# Reshaping an antibody Fv against a transposase

The starting design is an antibody Fv whose loops gather around one helix of a transposase from Pseudomonadota. No binding data were collected; all structures and effects here are computed.

Target: MDYFQGVVAEYLRADRSMFVNPEILLQLDEGVGPKKGRFWYCDLMAVSFRERSVYLCEVTYSTSASALIKRLGSWRTHWPELKTAICRDCNIASDWPILPWVFLPETHKAVYDRKLLALGLSKHSGMPAPRFTALEGVVPWKYRTWDRVSEAHKSHSP

Starting Fv: VH: QVQLQESGPGLVKPSETLSLTCTVSGFSVSDYFLSWIRQPPGKGLEWIGYILHATSTSFHSPLKSRVTISVDTSKNQFSLKLSSVTAADTAVYYCAKYEAVELGDDDYTLKAGYWGQGTLVTVSS VL: DIQMTQSPSSLSASVGDRVTITCRASENIGNYLAWYQQKQGKAPKLLLYAGTNLEDGVPSRFSGSGSGTDYTLTISSLQPEDFATYFCQHAYKTAFTFGQGTKLEIK

Predicted complex (target, then binder):
């Protein structure tokens, strides 16, 4: 787990209802070793019991966001299978939403957004558009480290 | 065919909120890069902001504190709200759809290939 | 936000003239640049994208060049329908600012 993954993990854990599992294996096939193109190590999986939601969190500070976009494309292609695999392996209720959540610098957001548009999420599956949070906002002096949800609620966050 | 059409009040009082809607056809409002641009009479174009996938937004820095862009997927519309307006906000307002165009090797730029006709909003008492 | 400065602000020319309009960005924008034509009372129309690529249906007398911070729109032989205002726009960072415009008028 690299430095920024650790910073994001602490940001996520500042919500007491959120449980975080770093570098988790996502594997489409059951019962055997991973097959090329059919598994990923997700940077952070966050399970929110308050929201009844699972977040597949990916963290990058790359100026091109190329690896992130490639991963999102792979997840888009396999989305129904990926949801099934997560519910199977993590014992998550099948009616809980599973959503990508990306963390990258605000200054790289435009590069990411235009590549995400080119990827064409709406044309292929039920993969939701990823949530975005700027890395500049997840440093510990930008939120209440004991309760970031209460502060976000007071700030009229949707 | 892709079409965009602006609608809303042509007159807004100072200090109130300017509210415009763009009705789109030929594509789903939640799937694309959609933008608002304005042009004061006799002046140049000013980009206001965009919304991507109904959730991701970015705004022109001087306007950021006053601007909201949102979507209504059930009506296939996206909207602009600009609060605390003054006479300086009098302009023709356009909605536009941006398209990604490959530059090479997984790099892309954007172009505004589709525009609405524009609607004049006057801020006057 | 990146500032886009067009030069000249206005230009008078005759039919058949070669016209050059420049756009300078406050920082390197890496060919994330488009050019638009706007006739009075109409929405802008895309002419070029990616600095040099013609949009479908745009006459070949329009061309673009440049890189980094400096970009040029050239009309090789001006036609009566080319009298309009021209804008550049970058799409490099999150604020997609326009140049202030160049008004091209008949001499």
């Amino acid at each position: 787990m690299d430095y920024f993954q650790g910073v994001v993990a602490e940001y996520l854990r500042a919500d007491r209802s959120m449980f975080v599992n770093p570098e988790i294996l996502l594997q489409l096939d059951e019962g055997v070793g991973p097959k090329k193109g059919r598994f990923w190590y997700c940077d952070l999986m966050a399970v929110s019991f308050r929201e009844r939601s699972v977040y597949l969190c990916e963290v990058t500070y790359s100026t091109s966001a190329s690896a992130l976009i490639k991963r999102l494309g792979s997840w888009r292609t396999h989305w129904p299978e990926l949801k099934t695999a997560i519910c199977r392996d993590c014992n998550i209720a099948s009616d809980w939403p599973i959503l990508p959540w990306v963390f990258l610098p605000e200054t790289h957001k435009a590069v990411y957004d235009r590549k995400l548009l080119a990827l064409g999420l709406s044309k292929h599956s039920g993969m939701p558009a990823p949530r975005f949070t700027a890395l500049e906002g997840v440093v510990p002096w930008k939120y209440r480290t004991w309760d970031r949800v209460s502060e976000a609620h007071k700030s009229h966050s949707p | 065919q892709v079409q965009l059409q602006e609608s809303g009040p042509g007159l807004v009082k100072p200090s109130e909120t300017l509210s415009l809607t763009c009705t789109v056809s030929g594509f789903s409002v939640s799937d694309y890069f959609l933008s608002w641009i304005r042009q004061p009479p006799g002046k140049g174009l000013e980009w206001i902001g965009y919304i991507l996938h109904a959730t991701s937004t970015s705004f022109h820095s001087p306007l950021k504190s006053r601007v909201t862009i949102s979507v209504d997927t059930s009506k296939n519309q996206f909207s602009l709200k600009l609060s605390s307006v003054t006479a300086a906000d009098t302009a023709v307002y356009y909605c536009a759809k941006y398209e990604a165009v490959e530059l090479g090797d997984d790099d892309y730029t954007l172009k505004a290939g589709y525009w609405g006709q524009g609607t004049l909003v006057t801020v006057s008492s | 936000d990146i500032q886009m400065t067009q030069s000249p602000s206005s230009l008078s020319a005759s039919v058949g003239d070669r016209v050059t309009i420049t756009c300078r960005a406050s920082e390197n924008i890496g060919n994330y640049l488009a050019w638009y034509q706007q006739k009075q009372g109409k929405a802008p129309k895309l002419l070029l994208y990616a600095g040099t690529n013609l949009e479908d249906g745009v006459p070949s007398r329009f061309s673009g060049s440049g890189s980094g911070t400096d970009y040029t729109l050239t009309i090789s032989s001006l036609q009566p329908e080319d009298f309009a205002t021209y804008f550049c726009q970058h799409a490099y960072k999150t604020a997609f600012t326009f140049g202030q415009g160049t008004k091209l008028e008949i001499k």

HC and LC mark the antibody's heavy and light chains, each numbered sequentially. Residues without a prefix belong to the target.

The helix presents a charged patch (K109, D113, R114, K115) beside a hydrophobic one (L116, L117, A118). CDR-H2 hydrogen-bonds to K109 and D113 and reaches A129 in the following loop, while HC F33 and HC A100 cover L117. CDR-H3 and the light chain enclose R114.

## HC Y50P

Predicted affinity falls sharply after HC Y50P. This CDR-H2 tyrosine lies against D113 and hydrogen-bonds to it, whereas the variant has no reliable placement on the target. Proline cannot make that bond and may also distort the backbone.

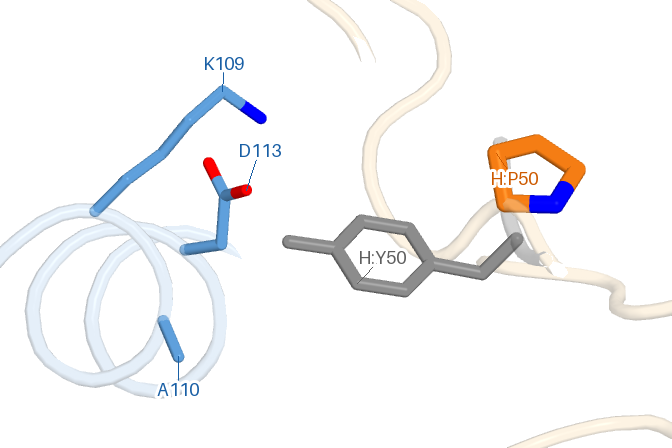
HC Y50P overlaid on the earlier pose near K109, A110 and D113, with the old side chain gray, the new one orange and target residues blue. The close-ups each come from a single predicted structure, whose polar contacts are dashed; some don't hold up in repeat predictions, and the text doesn't count them.

## HC H53G

The modelled effect of HC H53G is weaker binding than the starting design, still the current lead. The CDR-H2 histidine rests on L116 and A129, and with glycine the binding mode becomes uncertain. Removing the side chain probably uncovers this patch and loosens the loop.

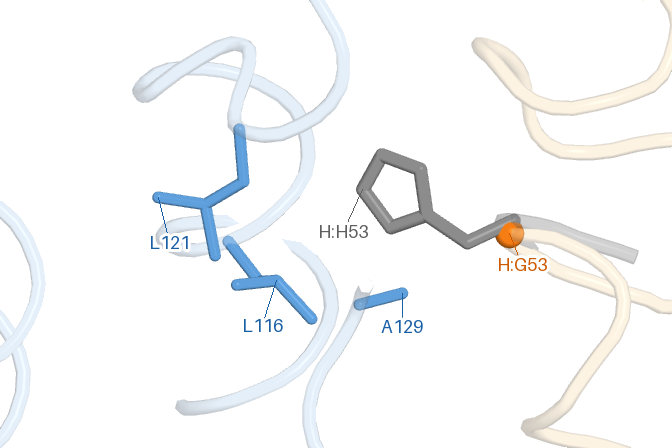
HC H53G with L116, L121 and A129.

## HC A100T, LC A91Y and LC A95S

With HC A100T, LC A91Y and LC A95S, expected affinity drops steeply. HC A100 in CDR-H3 sits against L117 and A118. In CDR-L3, the LC A91 backbone bonds to R114, and LC A95 has no lasting contact. The variant finds no convincing pose. Crowding by the larger side chains is plausible, but no single substitution can be blamed.

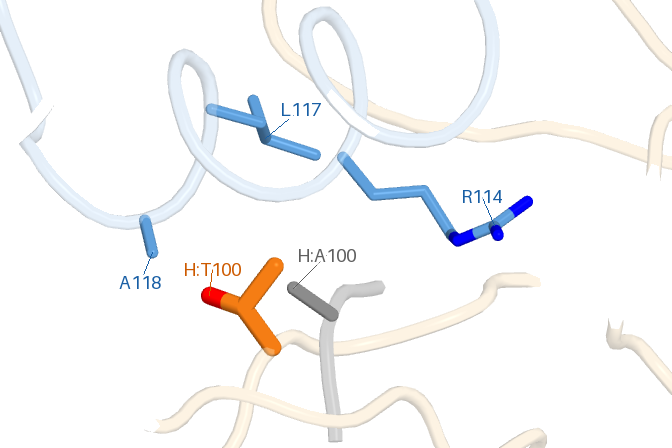
HC A100T with R114, L117 and A118.

## HC D106E

Swapping in HC D106E is predicted to leave binding about the same. The CDR-H3 aspartate makes a backbone hydrogen bond to K115, which the longer glutamate only grazes. The charge is kept, and that bond seems dispensable in this design.

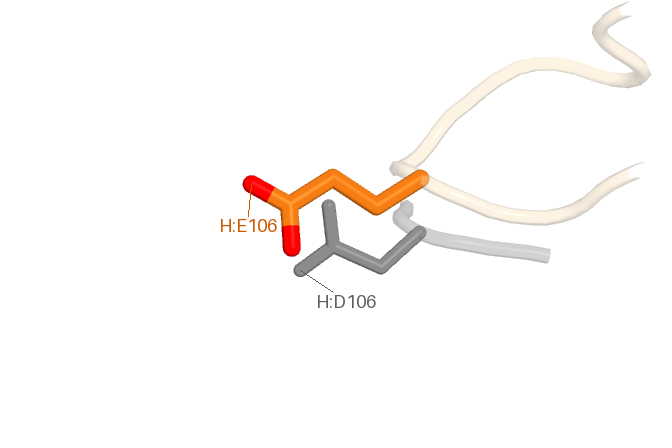
HC D106E, with no target residue close enough to draw.

## LC Y32D

Taken on its own, LC Y32D strongly disfavors binding in the model. This CDR-L1 tyrosine lies along R114 and hydrogen-bonds to it; with aspartate, the complex is no longer well defined. An acid might seem a natural partner for arginine, but the broad aromatic surface apparently matters more.

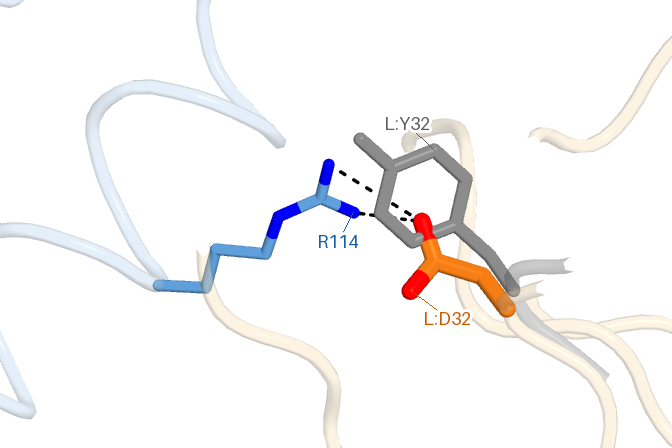
LC Y32D with R114.

## HC H53F

Carrying HC H53F, the binder is predicted to hold the target more tightly, and this design becomes the current lead. Phenylalanine keeps histidine's contacts with L116 and A129 and adds L117 and L121. Given the glycine result, this hydrophobic patch between helix and loop seems to reward a large, nonpolar side chain.

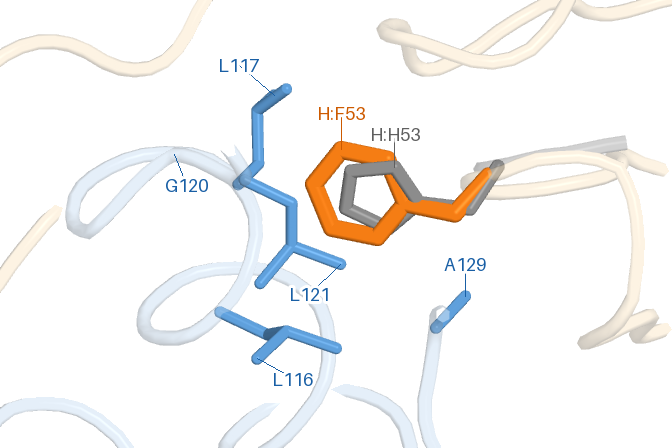
HC H53F with L116, L117, G120, L121 and A129.

## HC F33V, HC T109Y and HC L110Y

Computed affinity is greatly reduced after HC F33V, HC T109Y and HC L110Y. In the lead, HC F33 of CDR-H1 covers L117, while in CDR-H3 HC T109 brushes R114 and HC L110 leans on it. The variant has no dependable pose. Valine may be too short, or the tyrosines may crowd R114.

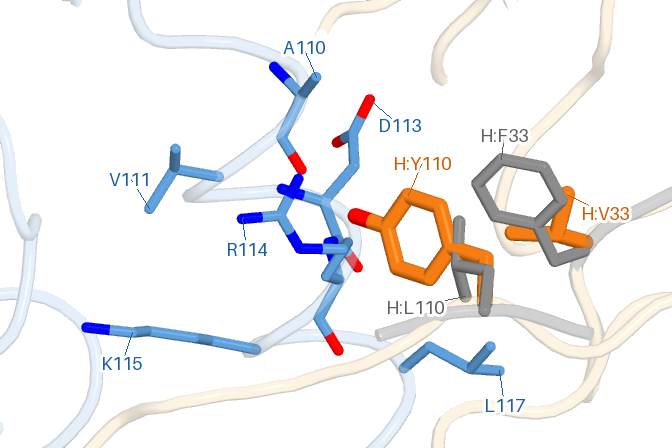
HC L110Y and HC F33V overlaid on the earlier pose, around D113, R114, K115 and L117.

## HC T55I

HC T55I has little effect on modelled binding. Threonine and isoleucine at this CDR-H2 position both just skim A129 and P130, so the added hydrophobicity probably has little to bury itself against.

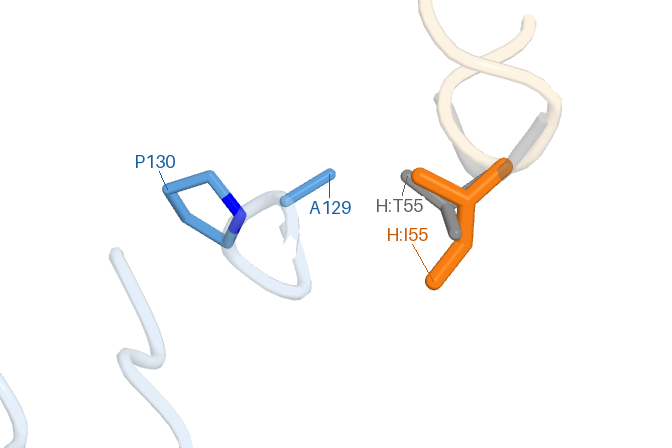
HC T55I with A129 and P130.

## HC F33L

With HC F33L, predicted affinity rises markedly, giving a new current lead. Leucine meets L117 just as phenylalanine does, and the differences lie elsewhere. HC D106 gains a salt bridge to K115, and LC T94 settles against K109 and A110. Packing is lost between HC Y50 and D113, HC L52 and L116, and HC F53 and A129. A smaller, more flexible side chain may let the Fv reseat on the helix, though the contacts do not fully explain so large a gain.

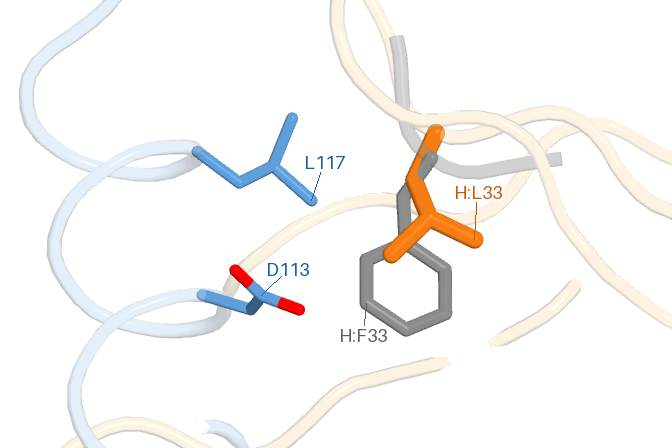
HC F33L with D113 and L117.

## HC L52T, HC D106Y and LC T94I

Swapping in HC L52T, HC D106Y and LC T94I is expected to make a much weaker binder. In CDR-H2, threonine keeps the leucine's contact with D113 but loses L117. HC Y106 gives up the salt bridge and backbone bond to K115, plus a hydrogen bond to S66. In CDR-L3, LC I94 shifts from K109 and A110 to E106. Both hydrophobic cover and charge pairing suffer, and their shares cannot be separated.

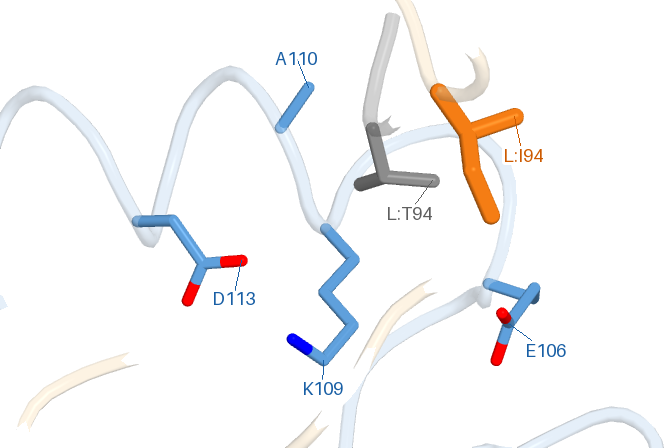
LC T94I with E106, K109, A110 and D113.

## LC A91V

By itself, LC A91V appears neutral for predicted binding and is not kept. The bond to R114 comes from the backbone, so valine preserves it. The CDR-H2 packing lost with HC F33L returns, while LC T94 leaves K109 and A110, perhaps an even trade.

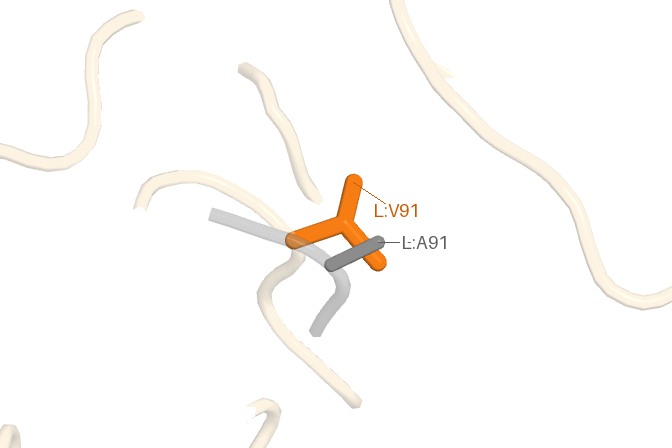
LC A91V, with no target residue near enough to show.

## HC D31T, HC Y50A and HC Y108I

Carrying HC D31T, HC Y50A and HC Y108I, the binder has a far weaker computed interaction than the current lead. HC D31 in CDR-H1 only brushes L117 by now, but HC Y50 bonds to D113, and HC Y108 in CDR-H3 lies over K115 and A118 with a backbone bond to R114. No clear pose remains. Losing the tyrosines is the likelier cause, although neither is isolated here.

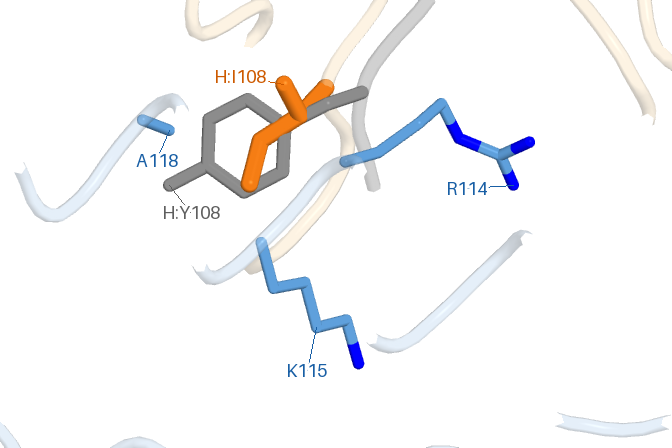
HC Y108I with R114, K115 and A118.

## HC Y32L, HC Y98V and LC T94P

Predicted affinity is essentially unchanged after HC Y32L, HC Y98V and LC T94P. The heavy-chain positions, in CDR-H1 and CDR-H3, only graze L117 before and after. Proline keeps A110 but loses K109, while HC Y50 closes on D113 and HC Y108 on R114. These tyrosines at the edge of the contact seem replaceable.

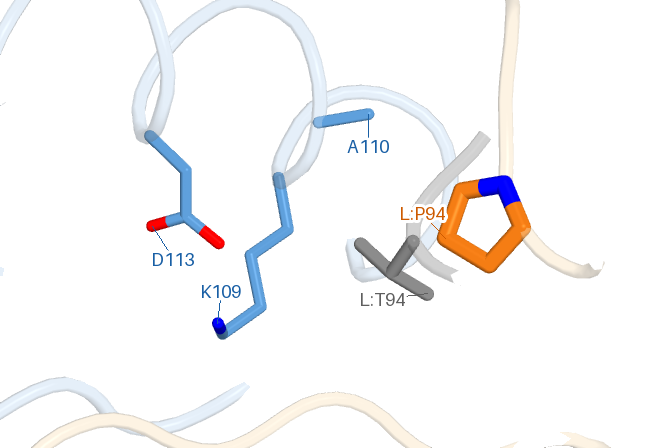
LC T94P with K109, A110 and D113.

## LC T94S

LC T94S leaves modelled binding comparable to the current lead. Lacking threonine's methyl group, serine loses K109 and scarcely reaches A110. The salt bridge from HC D106 to K115 also disappears, suggesting that neither interaction is essential.

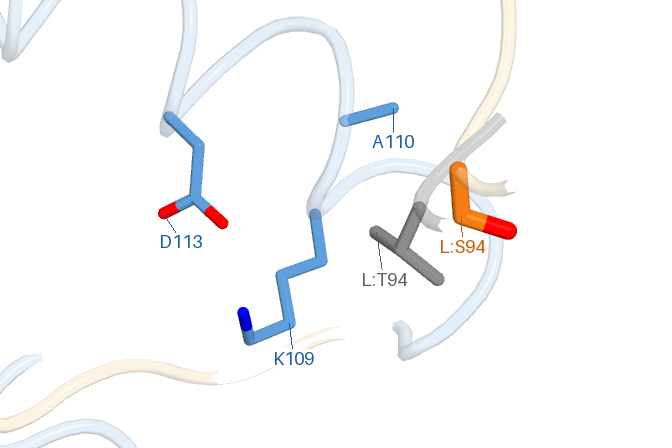
LC T94S with K109, A110 and D113.

## HC D31S, HC Y50Q and HC L110P

With HC D31S, HC Y50Q and HC L110P, expected affinity falls. HC S31 stays peripheral, now near L121 and K123, and HC P110 still touches R114. HC Q50, though able to hydrogen-bond, makes no stable contact where tyrosine holds D113. That loss fits the other variants at this position, but proline could also disturb CDR-H3.

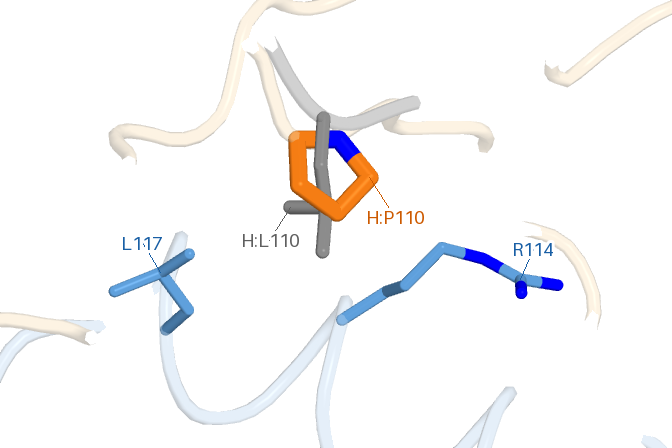
HC L110P with R114 and L117.

## HC Y32S, HC S58T and LC A91V

Swapping in HC Y32S, HC S58T and LC A91V gives a stronger predicted binder, which becomes the current lead. HC S32 remains marginal to L117, and LC V91 keeps the backbone bond to R114. In CDR-H2, HC T58 hydrogen-bonds to K109, where serine had no persistent contact. HC Y50 regains its packing against D113 and HC F53 against A129, while LC T94 lets go of K109 and A110. Since LC A91V alone produces similar shifts without a predicted gain, the K109 bond is an attractive explanation, but HC S58T is never tested separately.

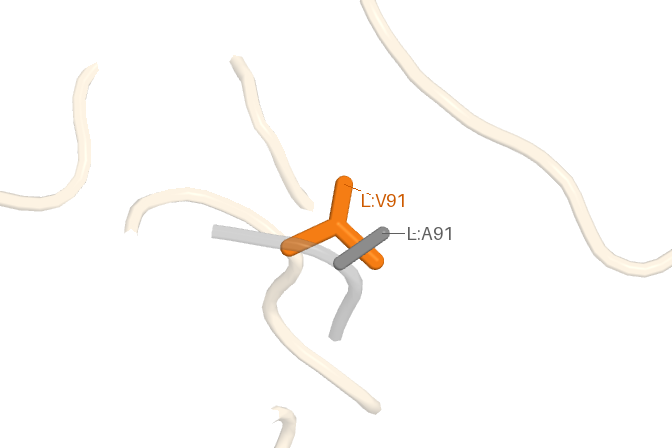
LC A91V in this combination, with no target residue close enough to draw.

## What the target asks of a binder

The best design carries HC Y32S, HC F33L, HC H53F, HC S58T and LC A91V. Its modelled interface is well defined, and its predicted binding is far stronger than at the start.

Final Fv: VH: QVQLQESGPGLVKPSETLSLTCTVSGFSVSDSLLSWIRQPPGKGLEWIGYILFATSTTFHSPLKSRVTISVDTSKNQFSLKLSSVTAADTAVYYCAKYEAVELGDDDYTLKAGYWGQGTLVTVSS VL: DIQMTQSPSSLSASVGDRVTITCRASENIGNYLAWYQQKQGKAPKLLLYAGTNLEDGVPSRFSGSGSGTDYTLTISSLQPEDFATYFCQHVYKTAFTFGQGTKLEIK

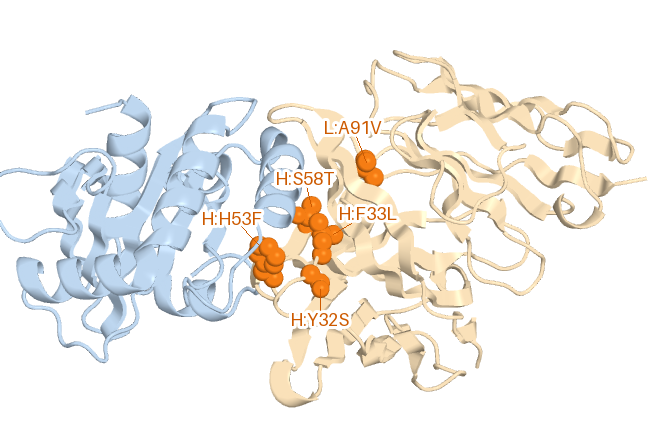
The final complex, with the target pale blue, the binder pale orange and substituted side chains as orange spheres.

The predictions favor well-fitted nonpolar cover over L116, L117, A118 and L121. The clearest preferences are leucine at HC 33 and phenylalanine at HC 53, with HC L52 and HC A100 completing the surface.

On the charged patch, they favor tyrosine at HC 50 for D113 and at LC 32 for R114. HC L110 also flanks R114, which bonds to the backbones of HC Y108, LC V91 and LC Y92. Small hydroxyl side chains at HC 56 and HC 58 engage K109, and HC D106 pairs with K115, although that salt bridge appears optional.

HC 32, HC 55, HC 98 and LC 94 look tolerant of the changes that leave predicted binding intact. The predictions argue against replacing HC Y50, stripping the side chain from HC 53, or trading the LC Y32 ring for an acid. Grouped substitutions also suggest, less firmly, avoiding added bulk around R114.